Researcher: The target is a MutS-like N-terminal domain-containing DNA mismatch repair protein from Eubacteriales: MGIINMIQTIKLVHKLDIILVKIGKFYQVYGKDAYIISYLFGYKLKRVENVMVCGFPLSSVNKIISILEDKKINYLIVDRRNNYEVDERLDNKNLNNYTKYFEKAKKYISYKTRIDNINNFLLENIDKEDFKDIIRKMEDVINERGEISSH

The starting design is a 92-residue minibinder: MRRRRRRGRRRFTPAERAEVRRILEEARKEDEPVYLVLMFAFPIKRSSIDSQLRDLESARSALLSMGKIKPGGKLYNKATQLIEIIKRVRRR

Predicted starting complex, target first:
């Protein structure tokens, strides 16, 4: 059974928990969990077999757990080597902010993707005849907002 | 007073733990993916008995709806046996 299928299996029972999977010298998180972790901590998202994945070194886990506990986001720590046996868990029965932070993460990552696409477009078109006009228009929008904010 | 606060650590007797391990191992030999779902629902060290019951009932329901187990089948019966063990422990 592959690791993505294993995570999907865990999620049948622990749908609203961040599943932190220990793999060698790293932890990895998958799917919606990866979005939340990337949003909160800035780790890069990558796509593996149509699933978003985010990883971080073992040395970061205590800081990450502390922040998840502070934000009341339930989590489950499993170790691939121990047949995914649970090492640690936060299970707040009355308040779990998982869904709140997933919605925040989804919104943030959606805009970041749009910003990245705009950046790539600009960089790819520096040599085009209309590039000066494009940049000027964008700067006009930004300066208009800055002039409003300075009031 | 202190004896009452330690009841959570003794909720499964050695005989009950052995029965759970046997049922889970039989499930593992028959269908490892189904075994993993049952194992993640039960037992989890720091879960309350009520949480374990809810998780295991939910797992059995999910496995049924996915067609991974059938009513009256071997794996369904094993999941039900685990549920009944937890209910028995809760009644104590």

What does the site look like?

Modeller: Every structure and outcome here is a computed prediction, not a laboratory measurement. The target offers a helical face with M6, T9, I10, L12 and V13, beside a strand running from Y84 to R89. The binder's second helix lays L36, V37, F40 and A41 on that face, while its loop residues I44 and S47 meet the strand. From its third helix, D55 forms a salt bridge with target R89 and M66 touches target L12.

Researcher: With that design as the template, does F40N, A41V and A59L make a stronger binder or a weaker one?

Modeller: A weaker one is predicted, with no reliable pose. F40 sits against target M6, I10 and Y84, a greasy patch that small, polar asparagine probably covers poorly. Both alanines lie by target V13, where extra bulk could also interfere.

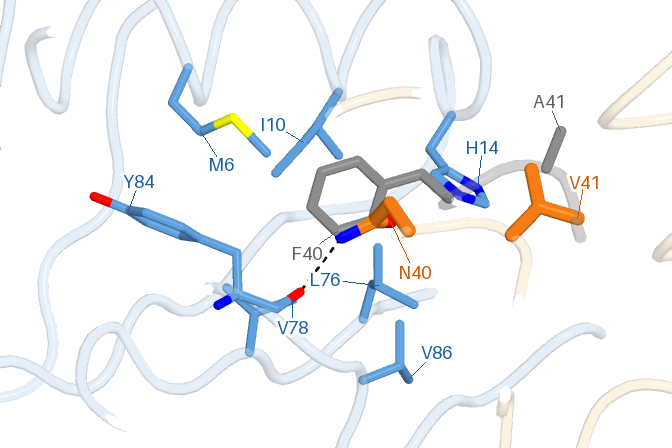
F40N and A41V near target M6, I10 and Y84, with old side chains gray, new ones orange and target residues blue. Each close-up shows one of several predicted models, with close polar atoms joined by dashes; the text follows the consensus of the predictions, so the two can differ.

Researcher: Does combining L36K, A41I and I44D hurt or help binding?

Modeller: It hurts in the prediction, and the binder's placement becomes uncertain. L36 rests on target M6, and I44 on V86 and R89. Charging these hydrophobic contacts may be costly, as may crowding target V13 with I41.

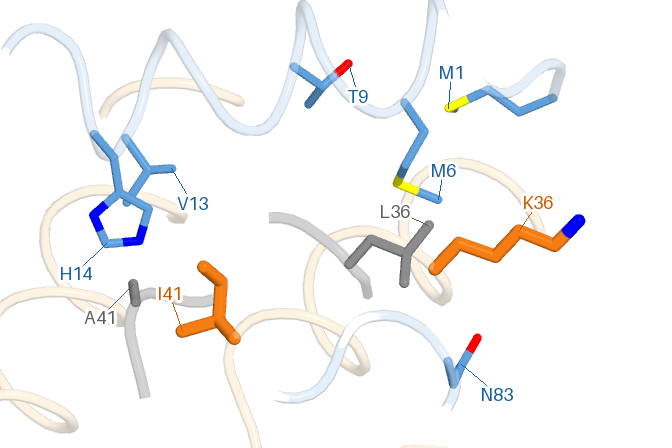
L36K and A41I near target M6, T9 and V13.

Researcher: Do P43N, K45E and S61A leave binding intact?

Modeller: No, predicted binding is impaired, and no dependable pose emerges. None of the original residues touches the target consistently, so lost contacts don't explain it. Perhaps the loop changes shape, or E45 is repelled by the target's acidic strand.

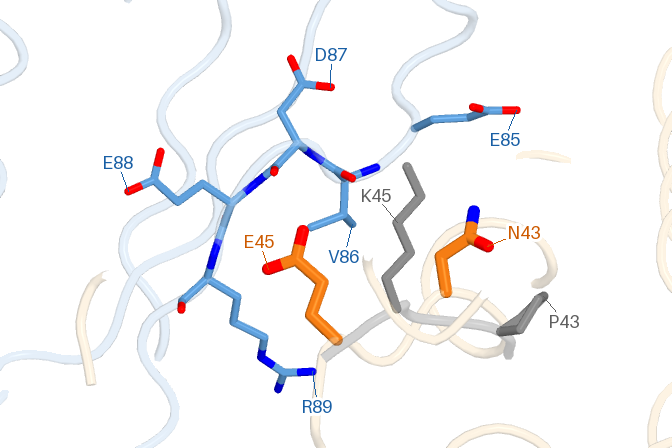
K45E and P43N beside target E85 to R89.

Researcher: Would you expect M39R to destabilise the complex?

Modeller: No, it is likely stabilised by a wide margin. In the second helix, methionine only grazes target N83, whereas arginine hydrogen-bonds to its backbone. Elsewhere, binder S48 gains a hydrogen bond to K93 and binder R54 a salt bridge with D91, though R54 also nears the like-charged R89. This suggests the binder settles better along the strand. The variant becomes the template.

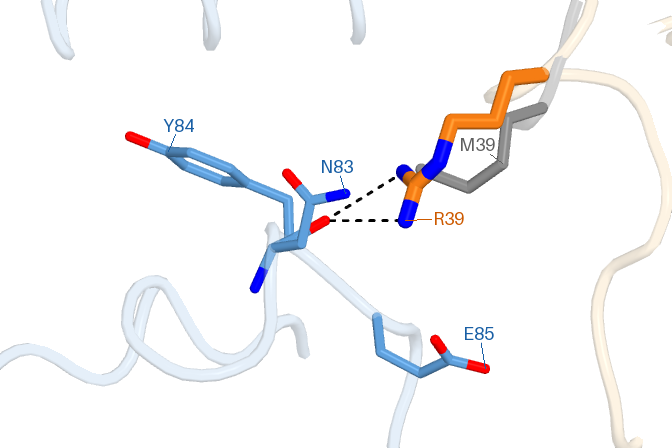
M39R beside target N83, Y84 and E85.

Researcher: If we make R39Y, F40I and A41R, do we lose affinity?

Modeller: Yes, predicted affinity falls sharply, with no trustworthy pose. The arginine that bonds to target N83 goes, the ring on the hydrophobic patch becomes a shorter branched chain, and a long charged residue lands by target V13. Any of these could be responsible.

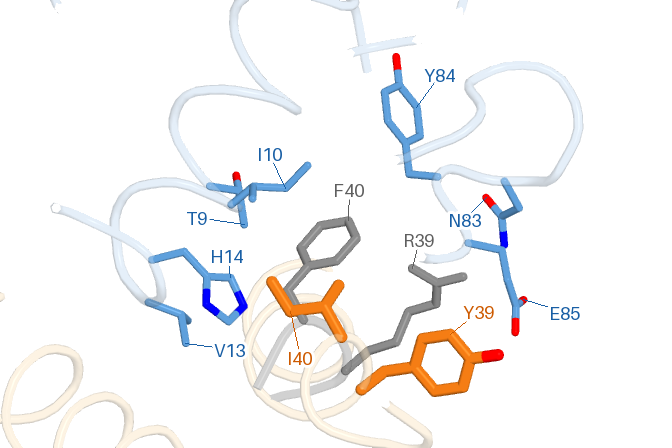
F40I and R39Y, laid onto the template's pose, near target I10, N83 and Y84.

Researcher: Is R39Y alone stronger or weaker than the template?

Modeller: Weaker, as modelled. Tyrosine keeps the hydrogen bond to the backbone of target N83, and binder K45 even gains a salt bridge with E85, so the contacts don't account for the drop. Arginine's charge, which methionine and tyrosine both lack, may suit the neighbourhood of target E85.

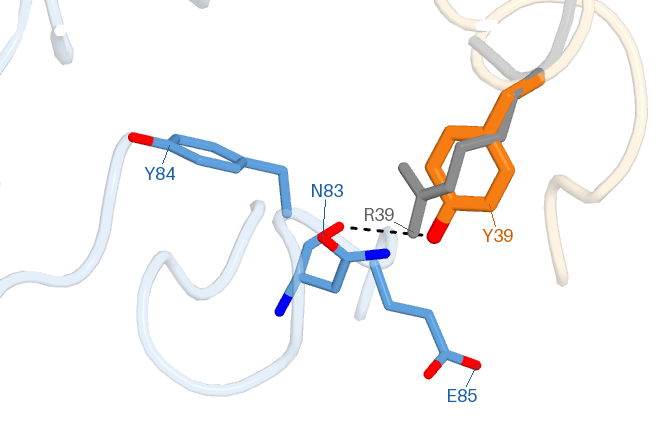
R39Y beside target N83, Y84 and E85.

Researcher: Do R5S, R46V and S58I together hurt or help?

Modeller: They help predicted binding, and all are carried forward. In the loop, R46 hardly reaches target D87 and E88, but valine nestles against them. In the third helix, I58 reaches target V13, which serine does not. Position 5 makes no lasting contact either way. Closer packing is a plausible cause, though no substitution is isolated.

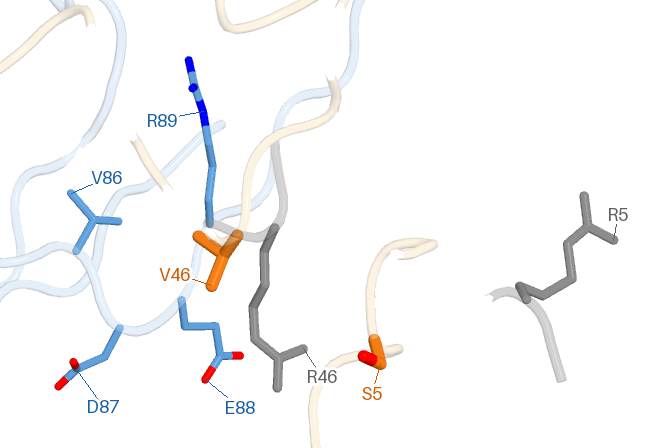
R46V and R5S, with target V86 to R89.

Researcher: Is binding intact with P43Q, Q52I and E57R?

Modeller: Yes, and it is predicted to improve, giving a new template. Unlike proline, Q43 lies against target V86, while positions 52 and 57 stay out of contact. Binder F40 and V46 also reach V86, and R39 gains a salt bridge with E85. In exchange, I44 leaves V86, F40 leaves T9 and R39 loses its packing against N83. The loop seems to refit around the strand, but the credit belongs to the set.

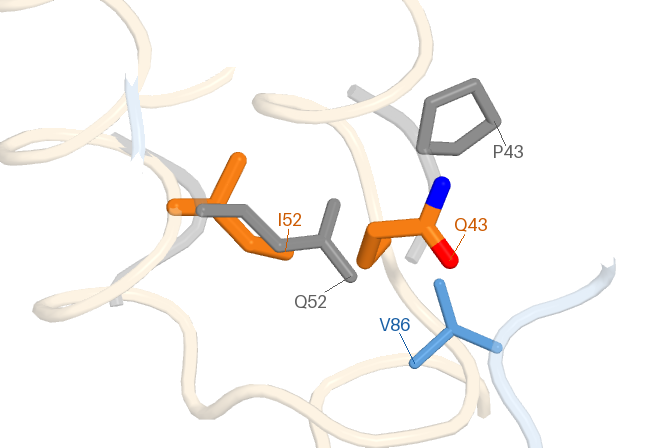
P43Q and Q52I, with target V86.

Researcher: Would R3E, V37D and D55N destabilise the complex?

Modeller: Yes, severely by the prediction, which finds no convincing pose. Neutral N55 cannot keep aspartate's salt bridge with target R89, and D37 puts a charge where valine skims T9, L12 and V13. Either could matter, while R3 has no regular contact to lose.

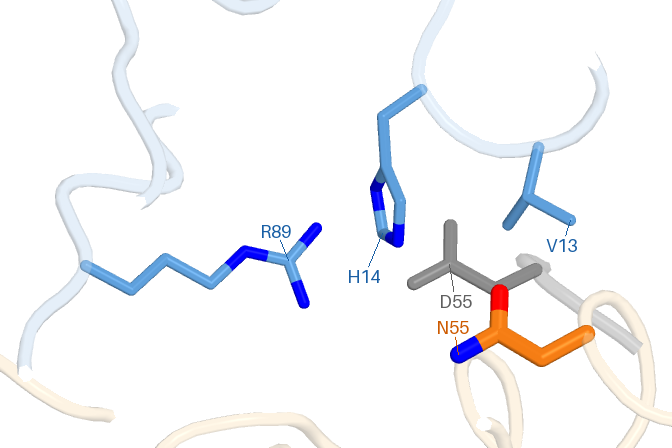
D55N near target V13, H14 and R89.

Researcher: Do we lose affinity with F40Q, R54K and A59G?

Modeller: Yes, computed affinity drops steeply and the pose is unresolved. Glutamine brings a polar group to the patch that F40 covers. Lysine keeps R54's charge but may pair differently with target D91, and glycine may loosen the third helix near target V13.

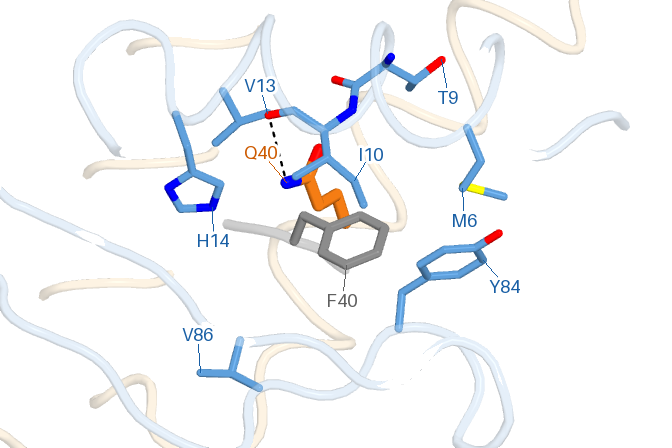
F40Q among target M6, I10, Y84 and V86.

Researcher: Does M1L give a stronger binder or a weaker one?

Modeller: Neither; predicted binding is equivalent, so the template stays. The binder's first residue merely brushes target E69, and leucine makes no stable contact, so little seems to depend on it.

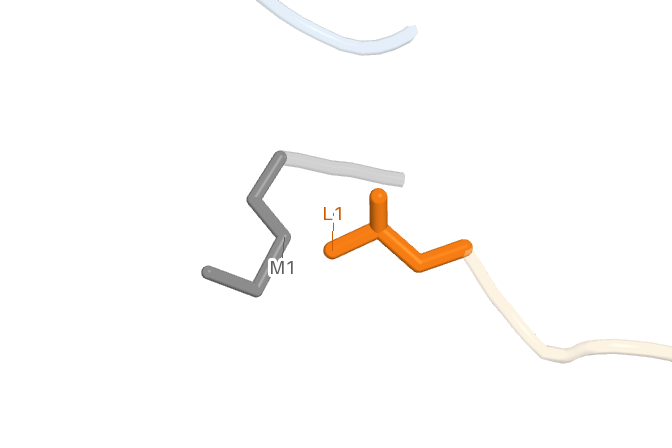
M1L, with the old binder laid onto the new pose and no target residue close enough to draw.

Researcher: Do R2L, F40Y and A59H hurt or help?

Modeller: They hurt predicted binding badly, leaving no credible pose. Leucine cannot form R2's salt bridges with target E69 and E88. Tyrosine adds a hydroxyl at the hydrophobic patch, and histidine adds bulk by target V13. Their effects can't be separated here.

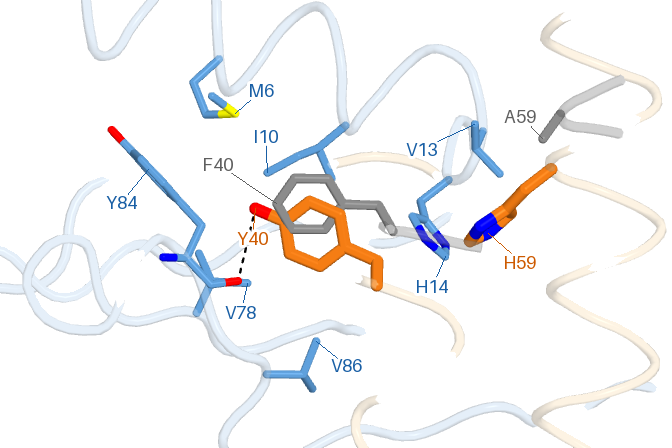
F40Y and A59H near target M6, I10, V13 and Y84.

Researcher: Does R2M leave binding intact?

Modeller: Yes, essentially untouched in the model, and the template is unchanged. The salt bridges with target E69 and E88 vanish, so they appear dispensable. That points toward F40Y or A59H as the trouble in the previous variant, although leucine is not methionine.

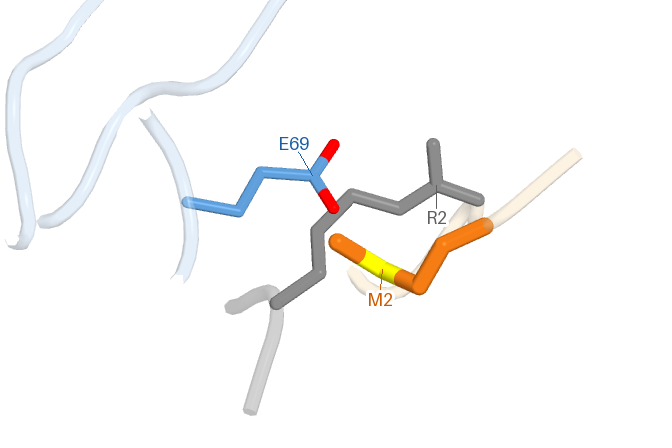
R2M near target E69, with the old binder laid onto the new pose.

Researcher: Would you expect F40M to destabilise the complex?

Modeller: No, stability likely stays the same, and the template keeps F40. Methionine loses target Y84 but still covers M6, I10 and V86, and the backbone hydrogen bond to H14 remains. A sizeable, flexible hydrophobic chain can apparently stand in for the ring.

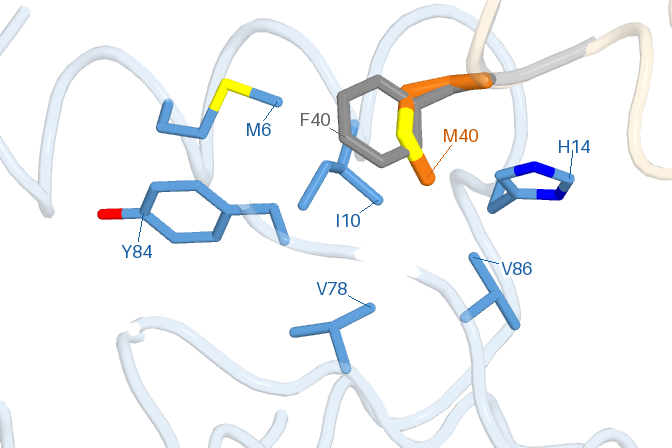
F40M among target M6, I10, Y84 and V86.

Researcher: If we make R3Y, V46E and A62L, do we lose affinity?

Modeller: Yes, the predicted loss is large. V46 lies along target V86, E88 and R89, whereas glutamate contacts V86, D87 and E88, probably meeting repulsion from those acids. L62 presses on target L12, which alanine scarcely touches, and position 3 stays clear. Binder R39 loses its salt bridge with E85, I58 leaves V13, and F40 trades V86 for T9. Either the new charge or the new bulk could be shifting the binder.

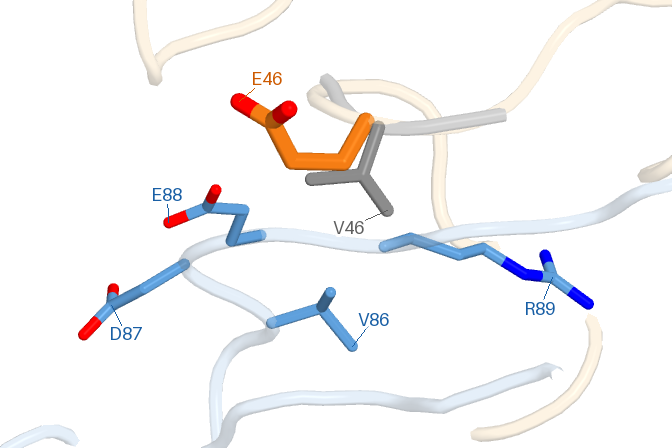
V46E beside target V86, D87, E88 and R89.

Researcher: Is the S5E variant stronger or weaker than the template?

Modeller: Neither; it is expected to bind about equally and is not adopted. Serine has no persistent contact, and glutamate only just reaches target D91, presumably too lightly for their like charges to matter.

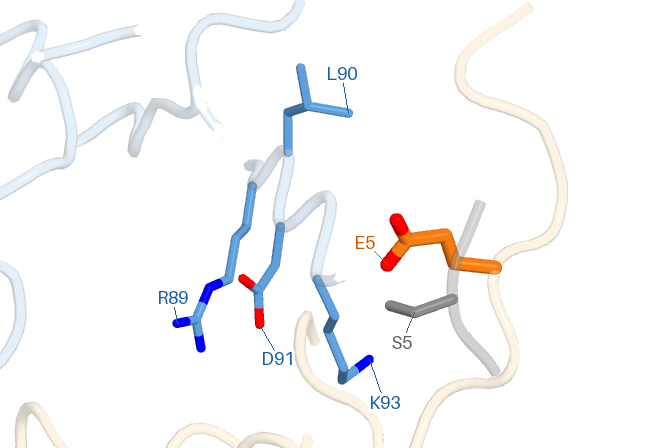
S5E near target R89, D91 and K93.

Researcher: Which design is best overall?

Modeller: The one carrying R5S, M39R, P43Q, R46V, Q52I, E57R and S58I. It has a confidently modelled interface and is predicted to bind far better than the start: MRRRSRRGRRRFTPAERAEVRRILEEARKEDEPVYLVLRFAFQIKVSSIDSILRDLRIARSALLSMGKIKPGGKLYNKATQLIEIIKRVRRR

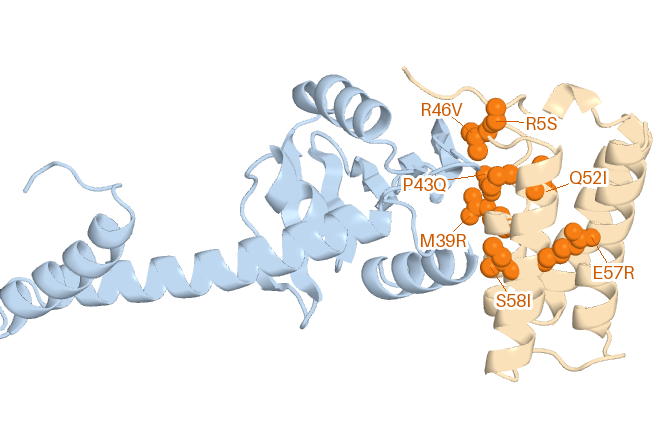
The whole final complex, with the target pale blue, the binder pale orange and side chains that differ from the start as orange spheres.

Researcher: So what does this target want from a binder?

Modeller: The predictions favour hydrophobic cover on its helical face: phenylalanine or methionine at binder position 40 over M6, I10 and V86, supported by L36 on M6, A41 and I58 on V13, and M66 on L12.

Along the strand, they favour arginine at binder position 39, reaching N83 and E85, which is the clearest single gain. Q43 and V46 fit against target V86, though each arrives with other substitutions. Binder K45, R54 and D55 pair with target E85, D91 and R89 respectively, and serines 47, 48 and 51 add hydrogen bonds. Binder positions 1, 2 and 5 appear tolerant.

The predictions disfavour variants with polar or charged residues at binder positions 36, 37, 40 or 44, acids at 45 or 46, no charge at 55, or extra bulk at 41, 59 or 62. Those warnings all come from combined substitutions, so each is less certain on its own.